The target is an IstB-like ATP binding protein from Bacillota. Its binding site spans helices and neighboring strands, where a hydrophobic patch is bordered by charged and polar side chains.

Target sequence: MDQTFNLVLLGPPGVGKTHLAIGLGLEAIDQGKQVAFVSMGELITLLKTEEYVRKSAIRLRRIRQADLVVIDDMMFMAMETREANLFFQLVSDLYEKSSIILTSNKGPDSWGKMLGDQGIATAILDQLLHRCEVIHMNGESHRMKHRESVFT

Starting minibinder, 79 residues long: PTKKELKKLKKKYLKKFLKALKKVQKAVKKRKNKKGAEEDMEQLMRYKDTFKFMLERAENAEDVLMYFRRMKRLILEFL

Predicted complex (target, then binder):
Amino acid sequence: MDQTFNLVLLGPPGVGKTHLAIGLGLEAIDQGKQVAFVSMGELITLLKTEEYVRKSAIRLRRIRQADLVVIDDMMFMAMETREANLFFQLVSDLYEKSSIILTSNKGPDSWGKMLGDQGIATAILDQLLHRCEVIHMNGESHRMKHRESVFT
Amino acid sequence: PTKKELKKLKKKYLKKFLKALKKVQKAVKKRKNKKGAEEDMEQLMRYKDTFKFMLERAENAEDVLMYFRRMKRLILEFL
Repeated sequence: MDQTFNLVLLGPPGVGKTHLAIGLGLEAIDQGKQVAFVSMGELITLLKTEEYVRKSAIRLRRIRQADLVVIDDMMFMAMETREANLFFQLVSDLYEKSSIILTSNKGPDSWGKMLGDQGIATAILDQLLHRCEVIHMNGESHRMKHRESVFT
Repeated sequence: PTKKELKKLKKKYLKKFLKALKKVQKAVKKRKNKKGAEEDMEQLMRYKDTFKFMLERAENAEDVLMYFRRMKRLILEFL
């Protein structure tokens, strides 16, 4: 029984975070894993409409059943307290059942502002970071280091 | 390619993928094992959502073609 892990890809826009997340998701599919891809904006809409929209409930069921959930563009907007609570509930549902890959242009120290509640942010961070790697992708440094690492 | 050319390419390959997906879905629906068919239809819908996600984020023609070929291969395995 494989243990879950979490991955956070951090960096400014345009450094290839989403492209890497897609590549990792494709690798997981090749290994026989069920993978769900969703943007943060779409995810929040699904969560807010789950009780009223049949398509939202079906989409969220498929997300909750996936072995790996790729959430793209986590920090595209600030959340209301209700939205943050719904996101926390989803993270709790996935905890130790699914692996999560997040892409974000802001690090965990900014997540308190985004979530609107430091207690919720701490609870989410505790669950996500339990078995988590954080990878910092820098536009200028990443381009230069990437080329060098391919040759070294 | 220009942004307009890339948008046209995305529309072209989405149409191609959905056409192939319909054929695969039709074949899966004809199976006698209804539980297995229902599970496979769920996975096919995940692949549809996955391809749409990938196309939206493709930045060049090479990515569009690569995503199409890989996702088409995956759905064809259900035949």

All effects on binding described here are estimated from computed structures, and none has been tested by experiment. Each trial alters the baseline, the best binder design so far.

Trial 1. Binder Arg46 hydrogen-bonds to target Gln65, while Thr50, Phe53 and Tyr67 cover the patch around target Ile22 and Phe37. What does R46T+T50W+F53Y+Y67V do?

Result: Predicted affinity falls sharply. The binder shifts, with Thr46 reaching target Arg59, Trp50 bonding to the Phe37 backbone and Tyr53 to Asp72. Positions 53 and 67 both leave target Ile22, so the new hydrogen bonds probably fail to repay the lost packing.

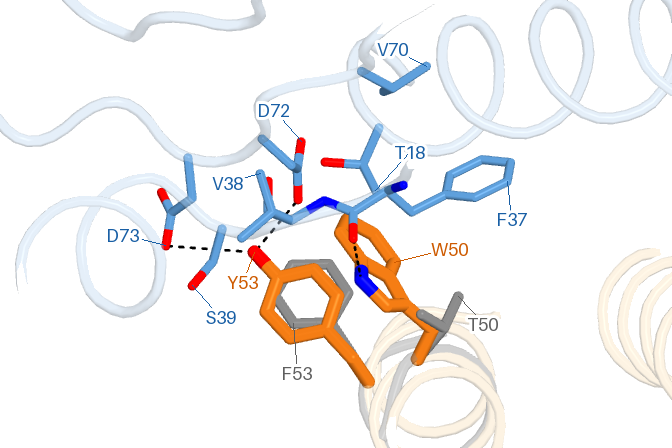
F53Y and T50W are overlaid near target Phe37 and Asp72, with old side chains gray, new ones orange and target residues blue. In every panel, a dashed line is a polar contact in that particular model; some don't hold up in repeat predictions, and the text doesn't count them.

Trial 2. Binder Glu42 forms salt bridges with target Arg61 and Arg62, Tyr67 touches target Ile22, and Leu74 touches Ile29. How does E42F+Y67H+L74P fare?

Result: It is a poorer predicted binder. Phe42 lies against the arginines without balancing their charge, and His67 and Pro74 hardly reach their partners. Proline may also distort the binder's third helix.

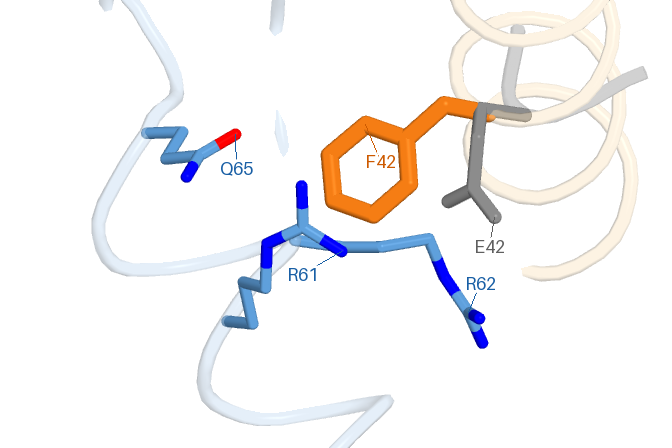
E42F is shown beside target Arg61, Arg62 and Gln65.

Trial 3. Binder Gln43 grazes target Gln34, Phe53 sits among Ile22, Phe37, Val38 and Asp72, and Arg70 meets Leu26 and Asp30. What follows from Q43T+F53V+R70M?

Result: A large predicted loss, with no reliable placement of the binder. Valine may be too small to replace the ring, and methionine cannot form a salt bridge, but there are no dependable contacts to check this against.

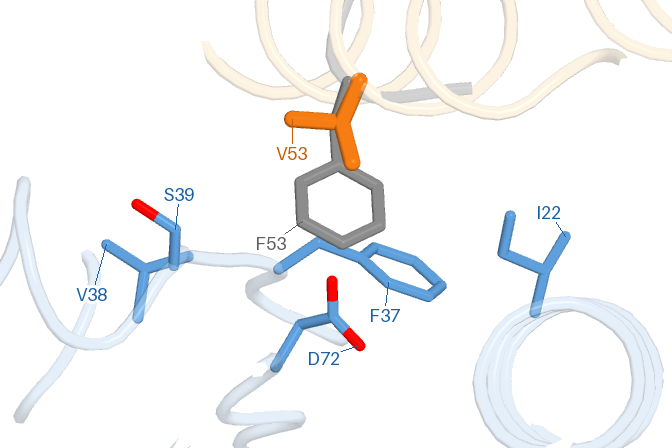
F53V is overlaid on the baseline pose among target Ile22, Phe37 and Val38.

Trial 4. Binder Glu42 pairs with target Arg61 and Arg62, and Asp63 just brushes target His19. Binder Glu56 and Arg69 have no lasting contact. What is the effect of E42D+E56D+D63E+R69N?

Result: The set is predicted to stabilize the complex and becomes the baseline. Asp42 keeps both salt bridges, the longer Glu63 hydrogen-bonds to His19, and binder Glu59 settles against that histidine too. These contacts may help, though no change is tested alone.

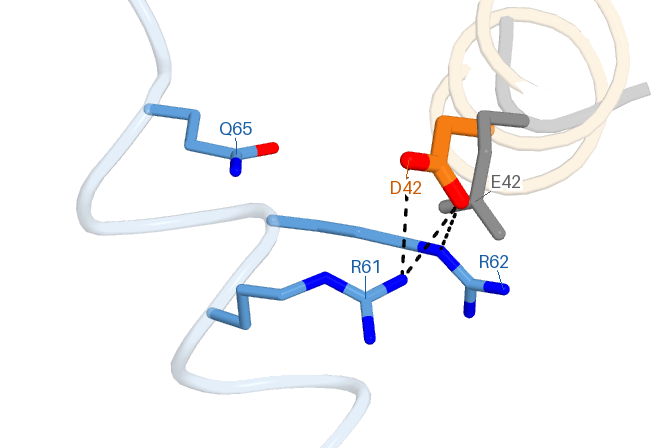
E42D is shown with target Arg61, Arg62 and Gln65.

Trial 5. Binder Arg46 hydrogen-bonds to target Gln65 and the Arg62 backbone, Glu63 bonds to His19, and Arg70 pairs with Asp30. How does R46Q+E63D+R70W compare?

Result: It is strongly disfavored by the calculation. Gln46 bonds to the target's Val35 backbone instead, Asp63 still reaches His19, and Trp70 covers Leu26 and Asp30. Since binder Arg73 takes over the Asp30 salt bridge, losing Arg46 or adding tryptophan's bulk seems the likelier cost.

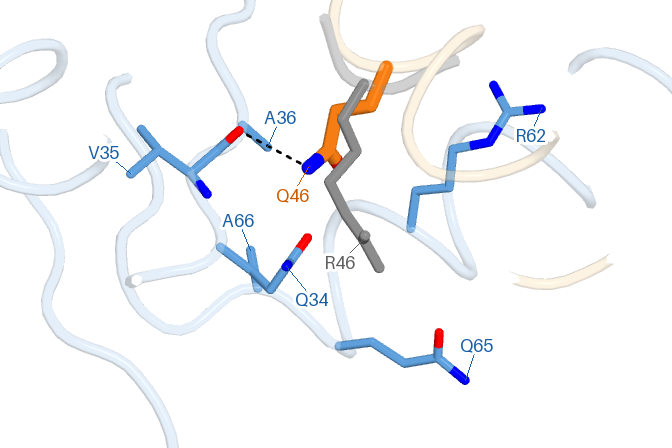
R46Q is shown near target Val35, Arg62 and Gln65.

Trial 6. Binder Arg46 holds target Arg62 and Gln65, Asp49 pairs with target Arg59, and Leu74 rests on Ile29. What happens with R46K+D49H+L74A?

Result: Predicted affinity drops steeply. Lys46 moves its hydrogen bonding to target Gln34, His49 touches Arg59 without a salt bridge, and Ala74 scarcely reaches Ile29. Polar and hydrophobic losses probably add up.

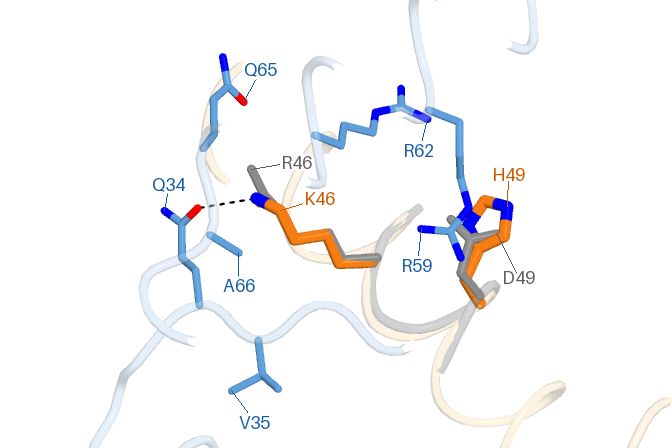
R46K and D49H are shown with target Gln34, Arg59 and Arg62.

Trial 7. Binder Asp42 and Asp49 pair with the target's arginines, Arg57 pairs with target Asp72, and Tyr67 touches Ile22. Where does D42Q+D49W+R57S+Y67N lead?

Result: To a far poorer predicted binder, whose position on the target is uncertain. Neutralizing these charged residues plausibly removes the pairings that orient the second helix.

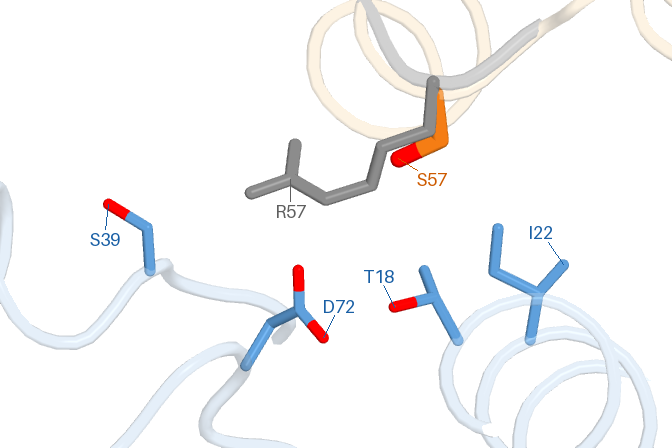
R57S is overlaid on the baseline pose near target Thr18 and Asp72.

Trial 8. Binder Arg46 bonds to target Arg62 and Gln65, Asp49 to target Arg59, and Glu63 to His19. What does R46K+D49K+E63D bring?

Result: It is predicted to destabilize the complex greatly. Lys46 turns to target Gln34 and Val35, Asp63 keeps its hydrogen bond, and Lys49 puts a positive charge beside target Arg59. Repulsion likely contributes, and binder Asp42, Met45 and Glu59 also lose contacts.

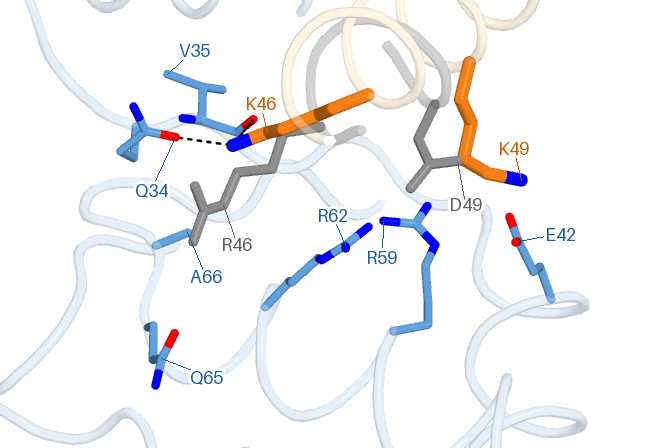
R46K and D49K are shown near target Gln34, Val35 and Arg59.

Trial 9. Binder Tyr47 touches target Ile29, Asp49 pairs with target Arg59, and Phe53 spans the hydrophobic patch. How does Y47F+D49E+F53I turn out?

Result: A large predicted loss. Phe47 and Glu49 keep the old contacts, although Glu49 approaches the target's like-charged Glu42. Ile53 retains target Phe37 and Val38 but loses Ile22 and Asp72, suggesting that a branched chain cannot match the ring's reach.

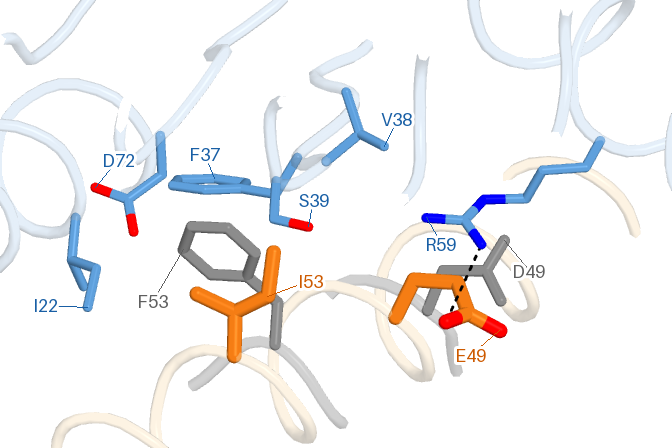
F53I and D49E are shown with target Ile22, Phe37 and Arg59.

Trial 10. Binder Asp42 pairs with target Arg61 and Arg62, while Phe53 and Met54 both contact target Ile22 and Phe37. What comes of D42T+F53V+M54H?

Result: Predicted affinity falls a long way. The binder adopts a different pose in which none of the new residues holds a steady contact. Smaller or more polar side chains probably leave the hydrophobic patch without an anchor.

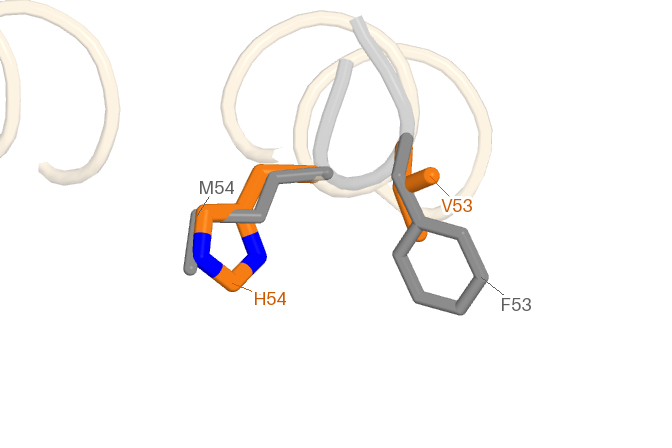
F53V and M54H are shown with the old binder overlaid on the variant's pose.

Trial 11. Binder Asp42 pairs with target Arg61 and Arg62, Met45 lies on Arg62, and Glu59, in a loop, touches His19. What does D42W+M45W+E59T do?

Result: The calculation strongly disfavors it. Both tryptophans lie against target Arg62, but position 42 loses its salt bridges and Thr59 leaves His19. A new bridge from binder Asp49 to Arg62 apparently cannot compensate.

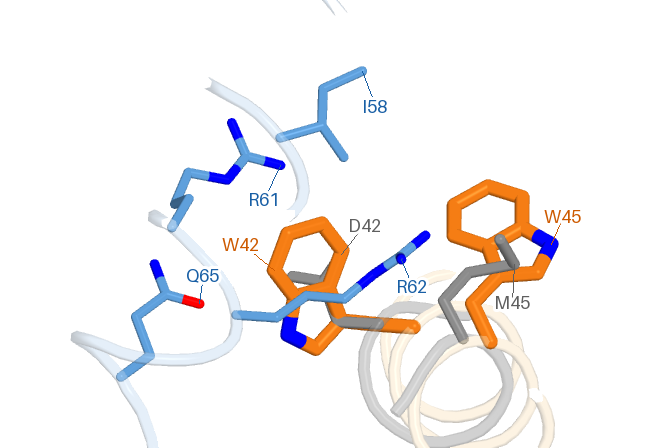
D42W and M45W are shown beside target Arg61 and Arg62.

Trial 12. Binder Gln43 skims target Gln34, Phe53 covers the hydrophobic patch, and Arg57 meets target Thr18 and Asp72. How does Q43N+F53Y+R57K fare?

Result: A predicted loss. Asn43 and Lys57 keep similar contacts, while Tyr53 hydrogen-bonds to target Asp72 and gives up Val38. The hydroxyl may displace the ring, though the contacts do not settle the cause.

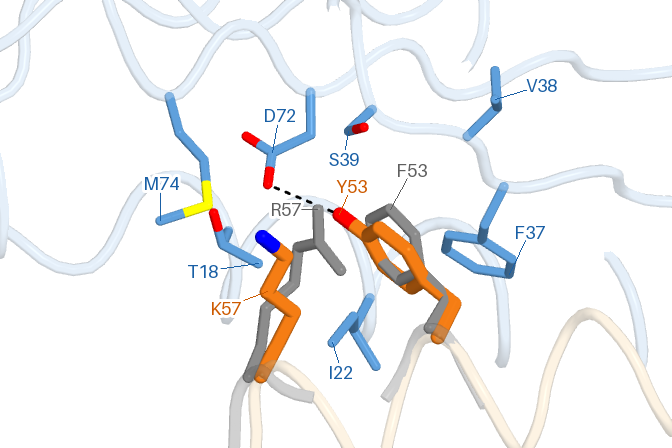
F53Y and R57K are shown with target Thr18, Val38 and Asp72.

Trial 13. Binder Thr50, Phe53 and Tyr67 surround target Phe37 and Ile22, and Arg70 meets Leu26 and Asp30. What is the effect of T50Q+F53V+Y67R+R70A?

Result: It is a much poorer predicted binder, and no trustworthy arrangement emerges. Disturbing the packing of both contacting helices at once is a plausible cause.

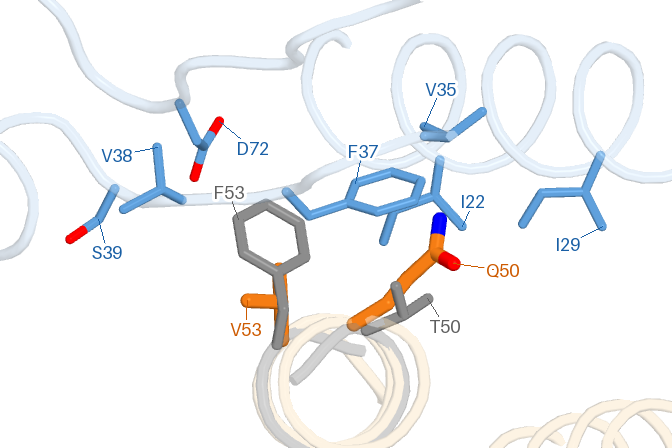
F53V and T50Q are overlaid on the baseline pose near target Ile22 and Phe37.

Trial 14. Binder Asp49 pairs with target Arg59, binder Glu59 touches target His19, and Arg70 lies on Leu26 while pairing with Asp30. What happens with D49E+E59R+R70F?

Result: Predicted affinity rises, and this becomes the baseline. Glu49 bridges target Arg59 and Arg62, the binder's new Arg59 hydrogen-bonds to His19, and Phe70 covers target Leu26, Ile29 and Asp30. Longer reach and broader packing seem together to outweigh the salt bridge lost at position 70.

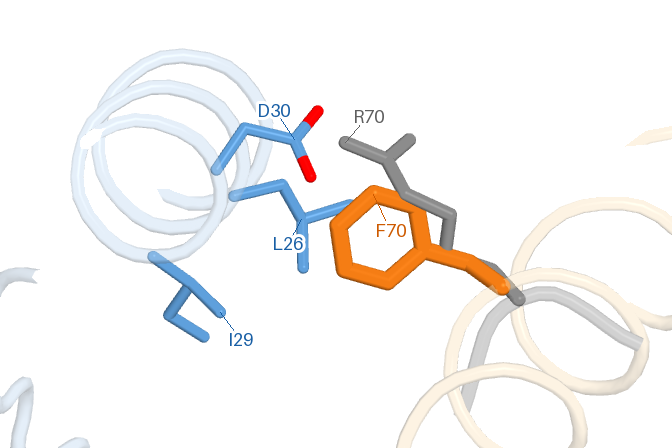
R70F is shown against target Leu26, Ile29 and Asp30.

Trial 15. Binder Lys3 has no stable contact, Met54 touches target Ile22 and Leu26, and Glu63 bonds to His19. How does K3E+M54V+E63D compare?

Result: It is favored by the calculation and is carried forward as the baseline. Glu3 stays out of contact, Val54 touches only Ile22, and Asp63 merely grazes His19. These reduced contacts do not explain the predicted gain.

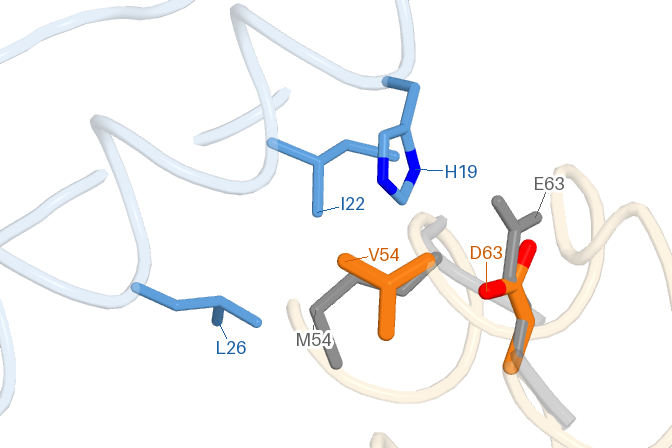
M54V and E63D are shown near target His19, Ile22 and Leu26.

Trial 16. Binder Phe53 and Phe70 cover hydrophobic surface, Arg57 pairs with target Asp72, and binder Arg59 bonds to target His19. What follows from F53E+R57E+R59N+F70K?

Result: A large predicted loss. Glu53 pairs with target Arg59 but sheds most of the ring's packing and nears target Glu42. Glu57 faces Asp72, Asn59 leaves His19, and Lys70 replaces binder Arg73 as the partner of target Asp30. Repulsion and lost packing probably outweigh the new salt bridges.

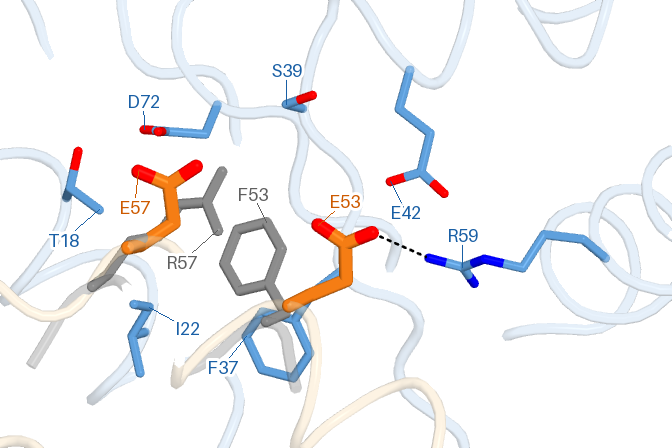
F53E and R57E are shown with target Phe37, Glu42, Arg59 and Asp72.

The best design comes from trial 15 and is a far better predicted binder than the start. It carries K3E+E42D+D49E+M54V+E56D+E59R+R69N+R70F, with position 63 back at aspartate.

Final sequence: PTEKELKKLKKKYLKKFLKALKKVQKAVKKRKNKKGAEEDMDQLMRYKETFKFVLDRARNAEDVLMYFNFMKRLILEFL

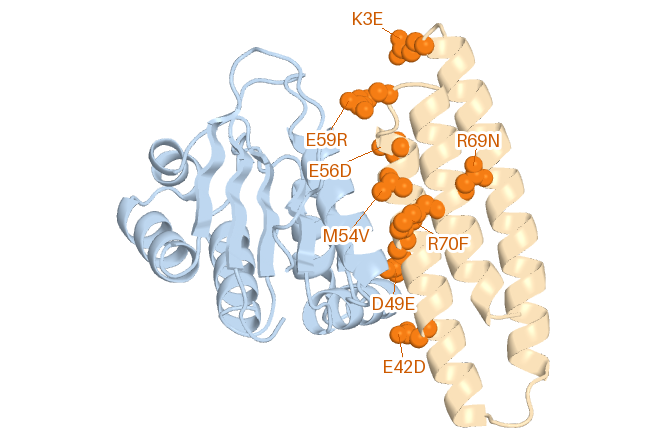
The final complex is shown with the target pale blue, the binder pale orange and side chains that differ from the start as orange spheres.

The predictions favor a hydrophobic center flanked by complementary charges, although grouped changes make each residue's role an inference. At the center, binder Phe53 covers target Ile22, Phe37 and Val38, and every trial replacing it is disfavored, even with tyrosine. Binder Thr50 and Val54 support it, while the aromatic Tyr67 and Phe70 and aliphatic Leu74 extend the packing across target Ile22, Leu26 and Ile29.

Around this center, the calculation favors acids at binder positions 42 and 49, facing target Arg59, Arg61 and Arg62. The best design also uses arginine at 46 to hydrogen-bond to target Gln65 and the Arg62 backbone, at 59 to reach His19, and at 57 and 73 to pair with Asp72 and Asp30, respectively. The predictions argue against shrinking or charging position 53, replacing Arg46, trading the acids at 42 and 49 for neutral bulk, and placing like charges beside target Arg59 or Asp72.